# A helical minibinder against ribosomal protein uS10

The target was uS10, a protein of the small ribosomal subunit, from Alphaproteobacteria. Its binding site comprised two helices, the end of a strand and the adjoining loops.

Target sequence: MSGSQKITMYLRSYDSASLARAVSSIVETASRSGAKVSGPIPFPKRVRKFTVLRSPFANKEARDQFEIDSYCRLVILEIPEQFSSTVIEALKLLDLGSNVDVQIKAG

Starting sequence of the 72-residue minibinder: MSPAQRRRARRLRRMIRRTRRRIRRVRRRRARGELSEEEEREAEEEEKEDQMVLRLLEGVLAAFLAENGASA

Predicted complex (target, then binder):
Amino acid sequence: MSGSQKITMYLRSYDSASLARAVSSIVETASRSGAKVSGPIPFPKRVRKFTVLRSPFANKEARDQFEIDSYCRLVILEIPEQFSSTVIEALKLLDLGSNVDVQIKAG
Amino acid sequence: MSPAQRRRARRLRRMIRRTRRRIRRVRRRRARGELSEEEEREAEEEEKEDQMVLRLLEGVLAAFLAENGASA
């Protein structure tokens, strides 16, 4: 008899509220099914800052500074090995309508 | 719902139907009562795993429809 397989989901979004809702939906859905769920595990957000000078002769205090924050959470599911590919396929389909990016790895 | 979203829902429904068929086949085998003790234990585990997967797929479809299928 085969054991279980860990499926790791990396969820990323530029919107922390959307990310939180997506993570909650996945965790709740998986827990109700009876699958073992670990997480959500927060990862440090990724911050990119951009400075744009509007004109070479413009007032330096008028520089535009832009910040892009990317939030990440980790959710781990334990699924029977024989169903791991089916479950991965289904979860990838769920990923498809929001501003949340989902990357799924077995292992 | 967009055409791409409709295709995704259809794929999820197909996965659900396949899983339901697997569960029905396992249940019929068990109901006949012709299984050995070891075979019965294996069939019971198979059905349990199939039912967990079915519930997961149904939940995924429900979540997908709630986000994308509000159009009537």

In the starting complex, the binder's first helix lay against target residues Phe83, Glu89, Ala90 and Leu93. Its second helix ran from the target's Pro80 and Gln82, past Ser33, to Leu94. All structures were predicted, and the binding outcomes were computed from their interfaces rather than measured. Each mutant was compared with the parent sequence, meaning the best design up to that point, and only improvements were carried forward. Mutated positions always belong to the binder.

## 1. Valine in place of Glu49

With valine in place of Glu49, the binder was predicted to hold the target more loosely than the parent sequence did. The glutamate, on the second helix, had rested against the target's Pro80 and hydrogen-bonded to Gln82. Valine is shorter and has no polar group to make that bond, a plausible cause of the decline, although the mutant could not be placed reliably on the target.

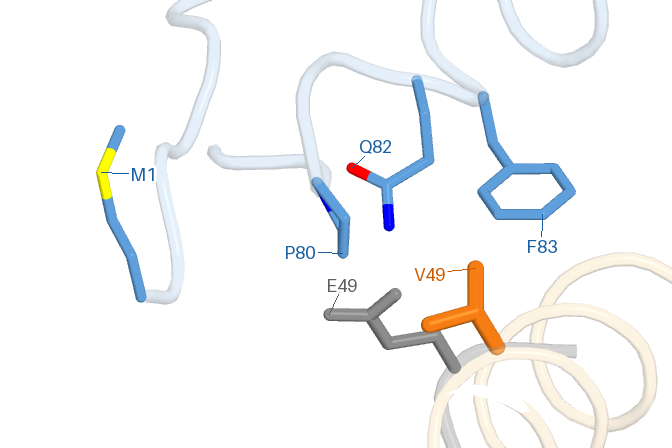
Valine (orange) in place of Glu49 (gray), with target residues including Pro80, Gln82 and Phe83 in blue. Each close-up shows one of several predicted models, with close polar atoms joined by dashes; the text follows the consensus of the predictions, so the two can differ.

## 2. Lysine in place of Leu57

Our calculations indicated that lysine in place of Leu57 strongly disfavored complex formation. This second-helix leucine had only grazed the target's Ala90, too little contact to explain so large an effect, and the mutant gave no trustworthy complex. A charge may have been costly beside the interface, or leucine may have supported the binder's own fold.

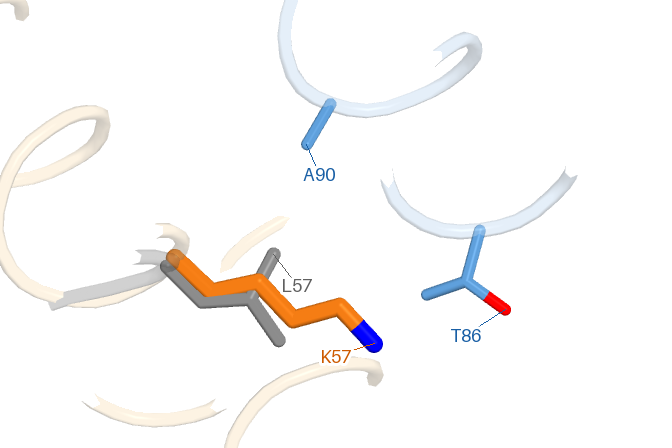
Lysine in place of Leu57, overlaid on the parent's pose near target Thr86 and Ala90.

## 3. Isoleucine in place of Arg8

The mutant with isoleucine in place of Arg8 was predicted to be a weaker binder than the parent sequence. The arginine, early in the first helix, had lain against the target's Leu93. No dependable binding geometry emerged for the mutant, so the cause remained unclear, but a hydrophobic neighbor was evidently not enough to make isoleucine suitable.

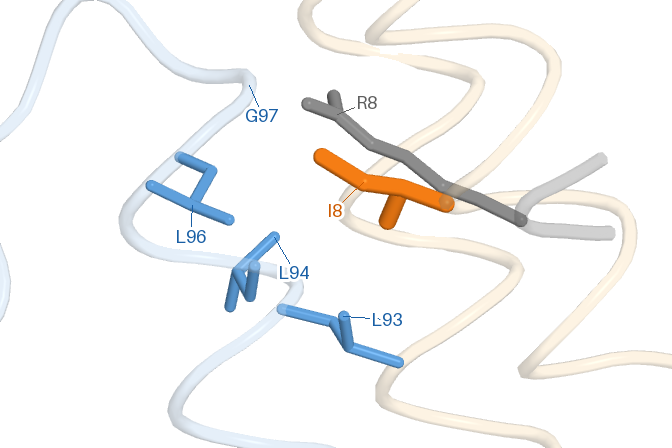
Isoleucine in place of Arg8, with target Leu93, Leu94, Leu96 and Gly97.

## 4. Leucine in place of Asp50

With leucine in place of Asp50, the binder was expected to grip the target more tightly than the parent sequence did. The aspartate, on the second helix, had scarcely reached the target's Phe83. Leucine packed against that residue, and the binder's neighboring Glu49 gained contact with it too. An aliphatic side chain probably suited the aromatic ring better than a carboxylate, which is costly to remove from water. This mutant became the parent sequence.

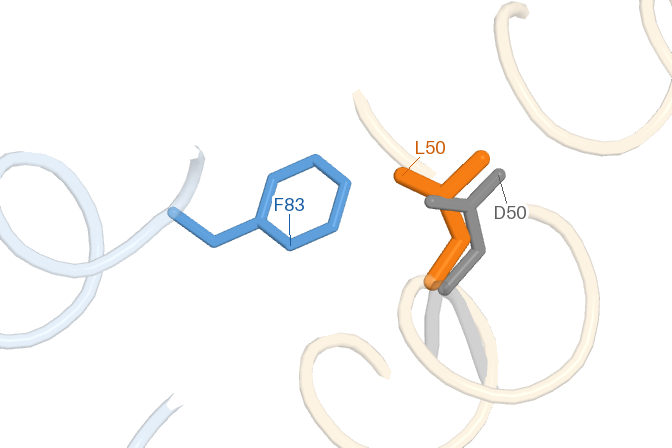
Leucine in place of Asp50, beside target Phe83.

## 5. Asparagine in place of Met15

By our calculations, asparagine in place of Met15 greatly disfavored association with the target. From the first helix, methionine had stretched across the target's Thr86, Glu89 and Ala90. The mutant had no convincing bound arrangement; presumably a short, polar amide could not cover the surface that the long, nonpolar side chain had.

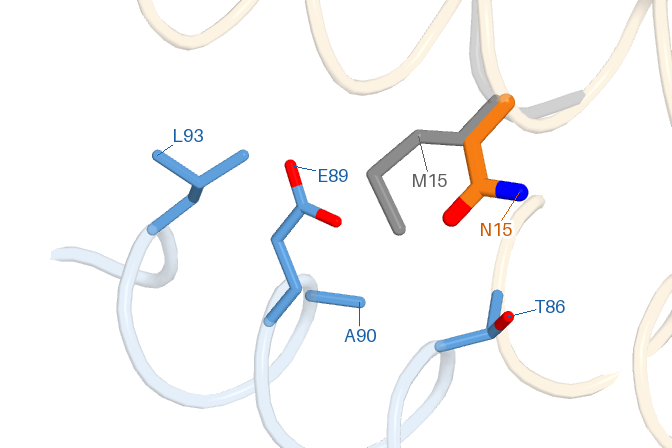
Asparagine in place of Met15, superimposed on the parent's pose with target Thr86, Glu89, Ala90 and Leu93.

## 6. Glutamate in place of Val60

The mutant carrying glutamate in place of Val60 was computed to be a far weaker binder than the parent sequence. Valine had made a hydrophobic contact between the second helix and the target's Leu94. The mutant's placement was uncertain, but keeping the old geometry would probably have pressed a negative charge against nonpolar surface.

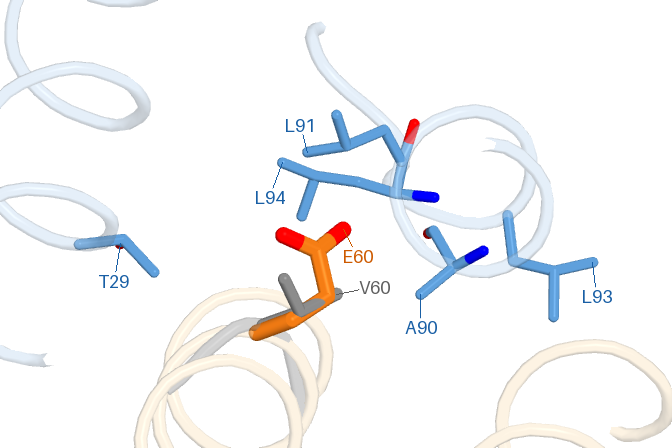
Glutamate in place of Val60, laid onto the parent's pose near target Thr29, Leu91 and Leu94.

## 7. Glycine in place of Arg8

With glycine in place of Arg8, the binder was predicted to hold on about as tightly as the parent sequence. Packing against the target's Leu93 dwindled to a marginal touch, and the binder's Phe64 lost contact with target Asp95. Those contacts apparently mattered little in this parent, suggesting that isoleucine's earlier penalty involved more than removal of the arginine. Arg8 was retained.

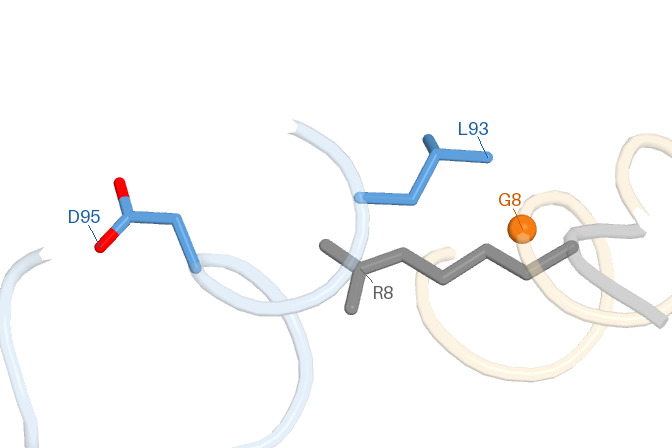
Glycine in place of Arg8, with target Leu93 and Asp95.

## 8. Glutamine in place of Leu56

Our calculations indicated that glutamine in place of Leu56 weighed heavily against complex formation. The leucine, on the second helix, had touched both Ser33 and Val87, spanning the target's two helices. No reliable complex was obtained with glutamine. Although similar in size, it would likely have buried an amide without adequate hydrogen-bond partners.

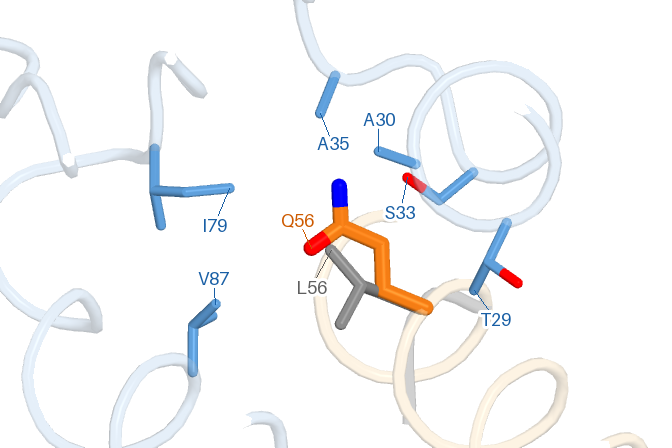
Glutamine in place of Leu56, overlaid on the parent's pose among target Thr29, Ala30, Ser33 and Val87.

## 9. Lysine in place of Met52

Lysine in place of Met52 gave a much weaker predicted binder than the parent sequence. This second-helix methionine had nestled against the target's Ser33, Gly34, Ala35 and Pro80, whereas the lysine's contacts could not be established. Both side chains are long and flexible, so the likelier difficulty was bringing a charged tip into this niche.

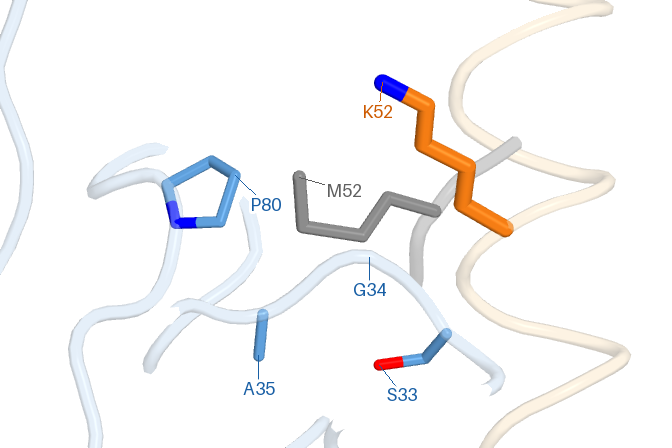
Lysine in place of Met52, with target Ser33, Gly34, Ala35 and Pro80.

## 10. Tryptophan in place of Phe64

With tryptophan in place of Phe64, the modelled binder held the target more loosely than the parent sequence did. Phenylalanine, late in the second helix, had contacted the target's Asp95, and tryptophan reached both Leu94 and Asp95. However, the binder's Leu12 parted from target Leu93. The larger ring may have gained local contact by disturbing the seating of the first helix.

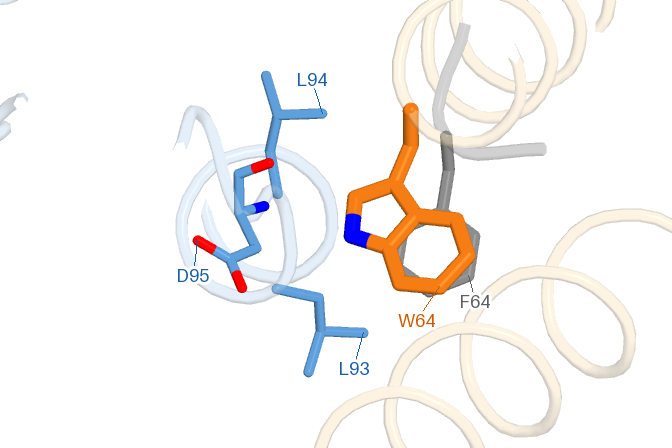
Tryptophan in place of Phe64, near target Leu93, Leu94 and Asp95.

## 11. Lysine in place of Arg55

The calculations indicated that lysine in place of Arg55 was roughly neutral toward complex formation. The second-helix arginine had leaned on the target's Ser33 and hydrogen-bonded to its backbone. Lysine preserved the packing without the bond, which suggested that the bond contributed little. The parent sequence stayed unchanged.

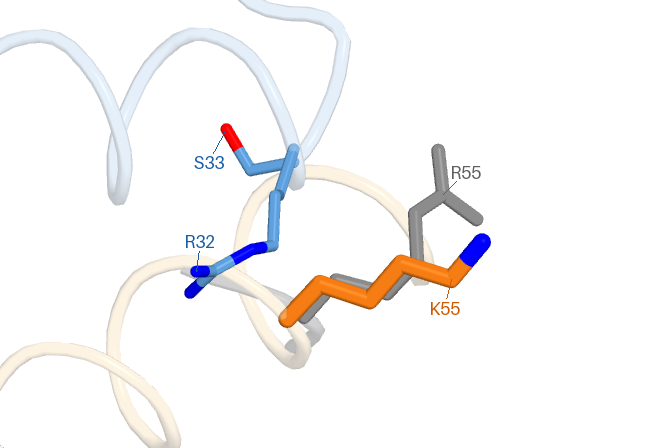
Lysine in place of Arg55, beside target Arg32 and Ser33.

## 12. Tyrosine in place of Glu67

The mutant with tyrosine in place of Glu67 was predicted to be a stronger binder than the parent sequence. Near the end of the second helix, glutamate had formed a salt bridge with the target's Arg21. Tyrosine instead hydrogen-bonded to that residue's backbone and packed against target Ser25 and Leu96, while the binder's Asn68 gained contact with target Asp95. Together, these interactions appeared to outweigh the lost ion pair. Tyr67 joined Leu50 in the parent sequence.

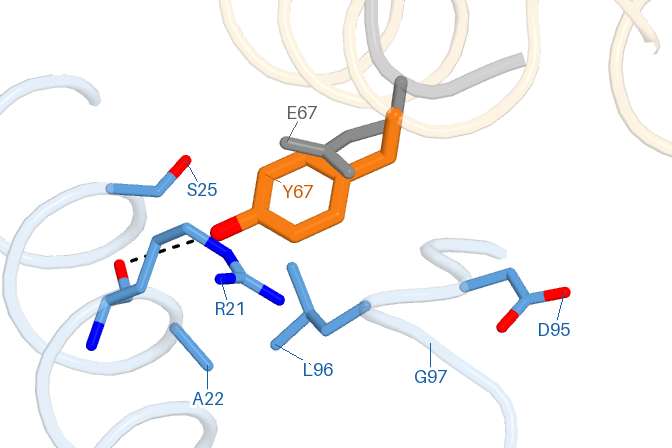
Tyrosine in place of Glu67, with target residues including Arg21, Ser25, Asp95 and Leu96.

## 13. Glutamine in place of Arg8

With glutamine in place of Arg8, the binder's predicted hold was looser than that of the parent sequence. In this parent, the arginine both contacted the target's Leu93 and formed a salt bridge with Asp95. Glutamine kept only the Leu93 contact, and the binder's Asn68 also lost its packing against Asp95. The salt bridge had been absent from the parent that tolerated glycine, so arginine may have become more valuable as the interface changed.

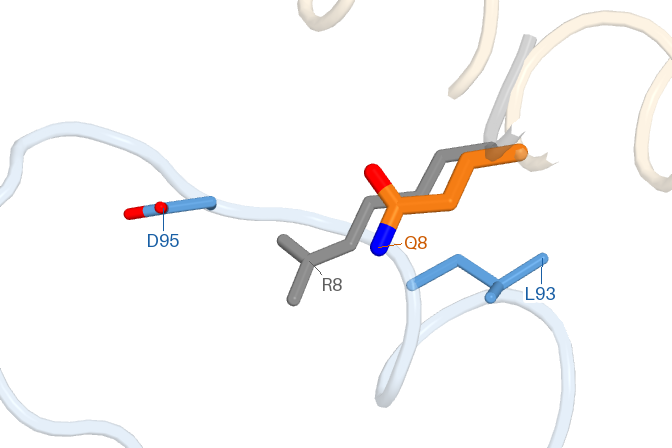
Glutamine in place of Arg8, near target Leu93 and Asp95.

## 14. Serine in place of Val53

Our calculations indicated that serine in place of Val53 sharply disfavored binding. From the second helix, valine had sat against the target's Phe83 and Val87. The mutant could not be positioned with confidence, but the smaller, polar serine would probably have left this hydrophobic patch poorly covered.

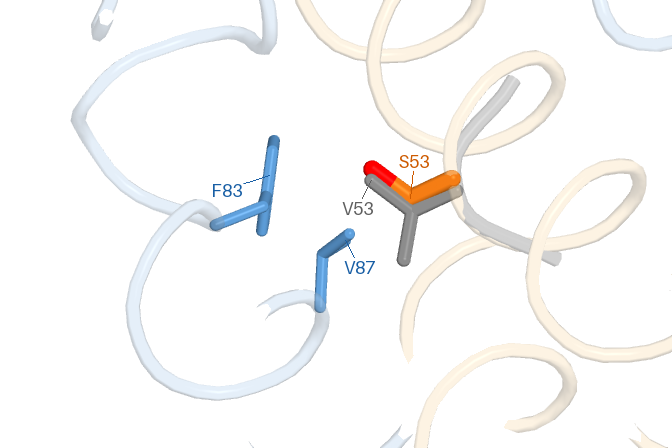
Serine in place of Val53, with target Phe83 and Val87.

## 15. Tyrosine in place of Phe64

The mutant bearing tyrosine in place of Phe64 was modelled as a weaker binder than the parent sequence. Either ring contacted the target's Leu94 and Asp95, but with tyrosine the binder's Asn68 no longer packed against Asp95. As with tryptophan, a larger and more polar aromatic coincided with a lost contact elsewhere, suggesting little tolerance for additions to the phenyl ring.

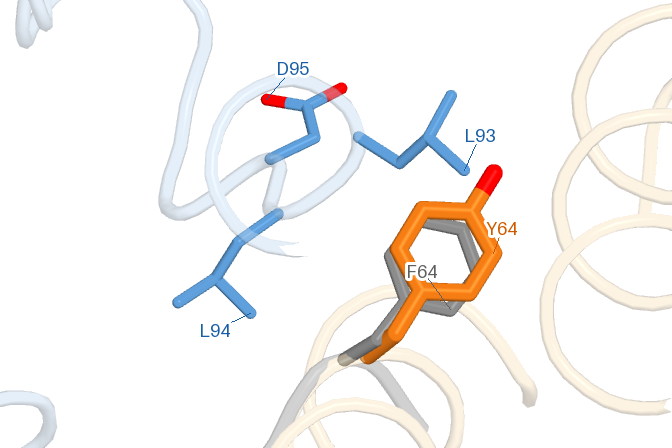
Tyrosine in place of Phe64, beside target Leu93, Leu94 and Asp95.

## 16. Isoleucine in place of Ala63

With isoleucine in place of Ala63, the binder was predicted to hold the target more tightly than the parent sequence did. The second-helix alanine had merely brushed the target's Ser25 and Leu94. Isoleucine packed against both and also reached Ile26, apparently filling spare room with nonpolar bulk. The mutation was kept.

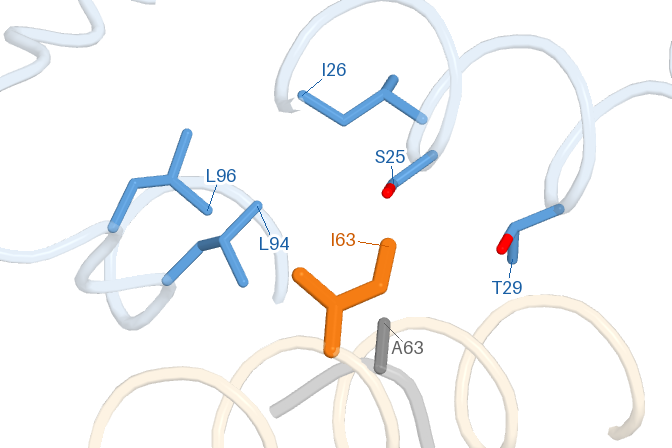
Isoleucine in place of Ala63, among target residues including Ser25, Ile26 and Leu94.

## The final design and the target's preferences

The best design combined leucine in place of Asp50, isoleucine in place of Ala63 and tyrosine in place of Glu67. Its interface was modelled with confidence, and its predicted binding was far better than that of the starting sequence. In this complex, Tyr67 retained only its packing against target Leu96, while the binder's Asn68 hydrogen-bonded to the backbone of target Asp95.

Final sequence: MSPAQRRRARRLRRMIRRTRRRIRRVRRRRARGELSEEEEREAEEEEKELQMVLRLLEGVLAIFLAYNGASA

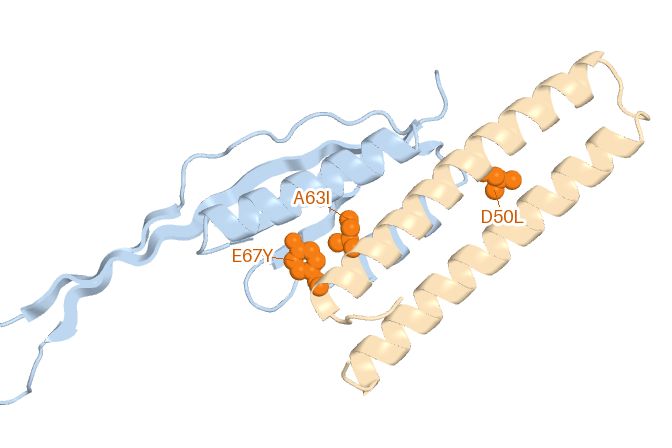
The whole final complex, with the target in pale blue, the binder in pale orange and the changed side chains Leu50, Ile63 and Tyr67 as orange spheres.

The predictions favored, above all, a continuous hydrophobic face on the binder's second helix. Leu50 and Val53 covered the target's Phe83, Met52 lay between its Gly34 loop and Pro80, and Leu56 spanned its two helices. Farther along, the preference was for aliphatic bulk at position 63, phenylalanine at 64 and tyrosine at 67. Nonpolar residues were also favored at 57 and 60, although neither was a prominent contact in the final complex, and on the first helix at 15, where methionine covered target Thr86, Glu89 and Ala90.

Around this face, the predictions favored glutamate at binder position 49, near target Gln82, and arginine at 8, particularly once it paired with target Asp95. Position 55 accepted arginine or lysine. Tryptophan and tyrosine were best avoided at 64, but the largest predicted losses came from charged or polar side chains at positions 15, 52, 53, 56, 57 and 60.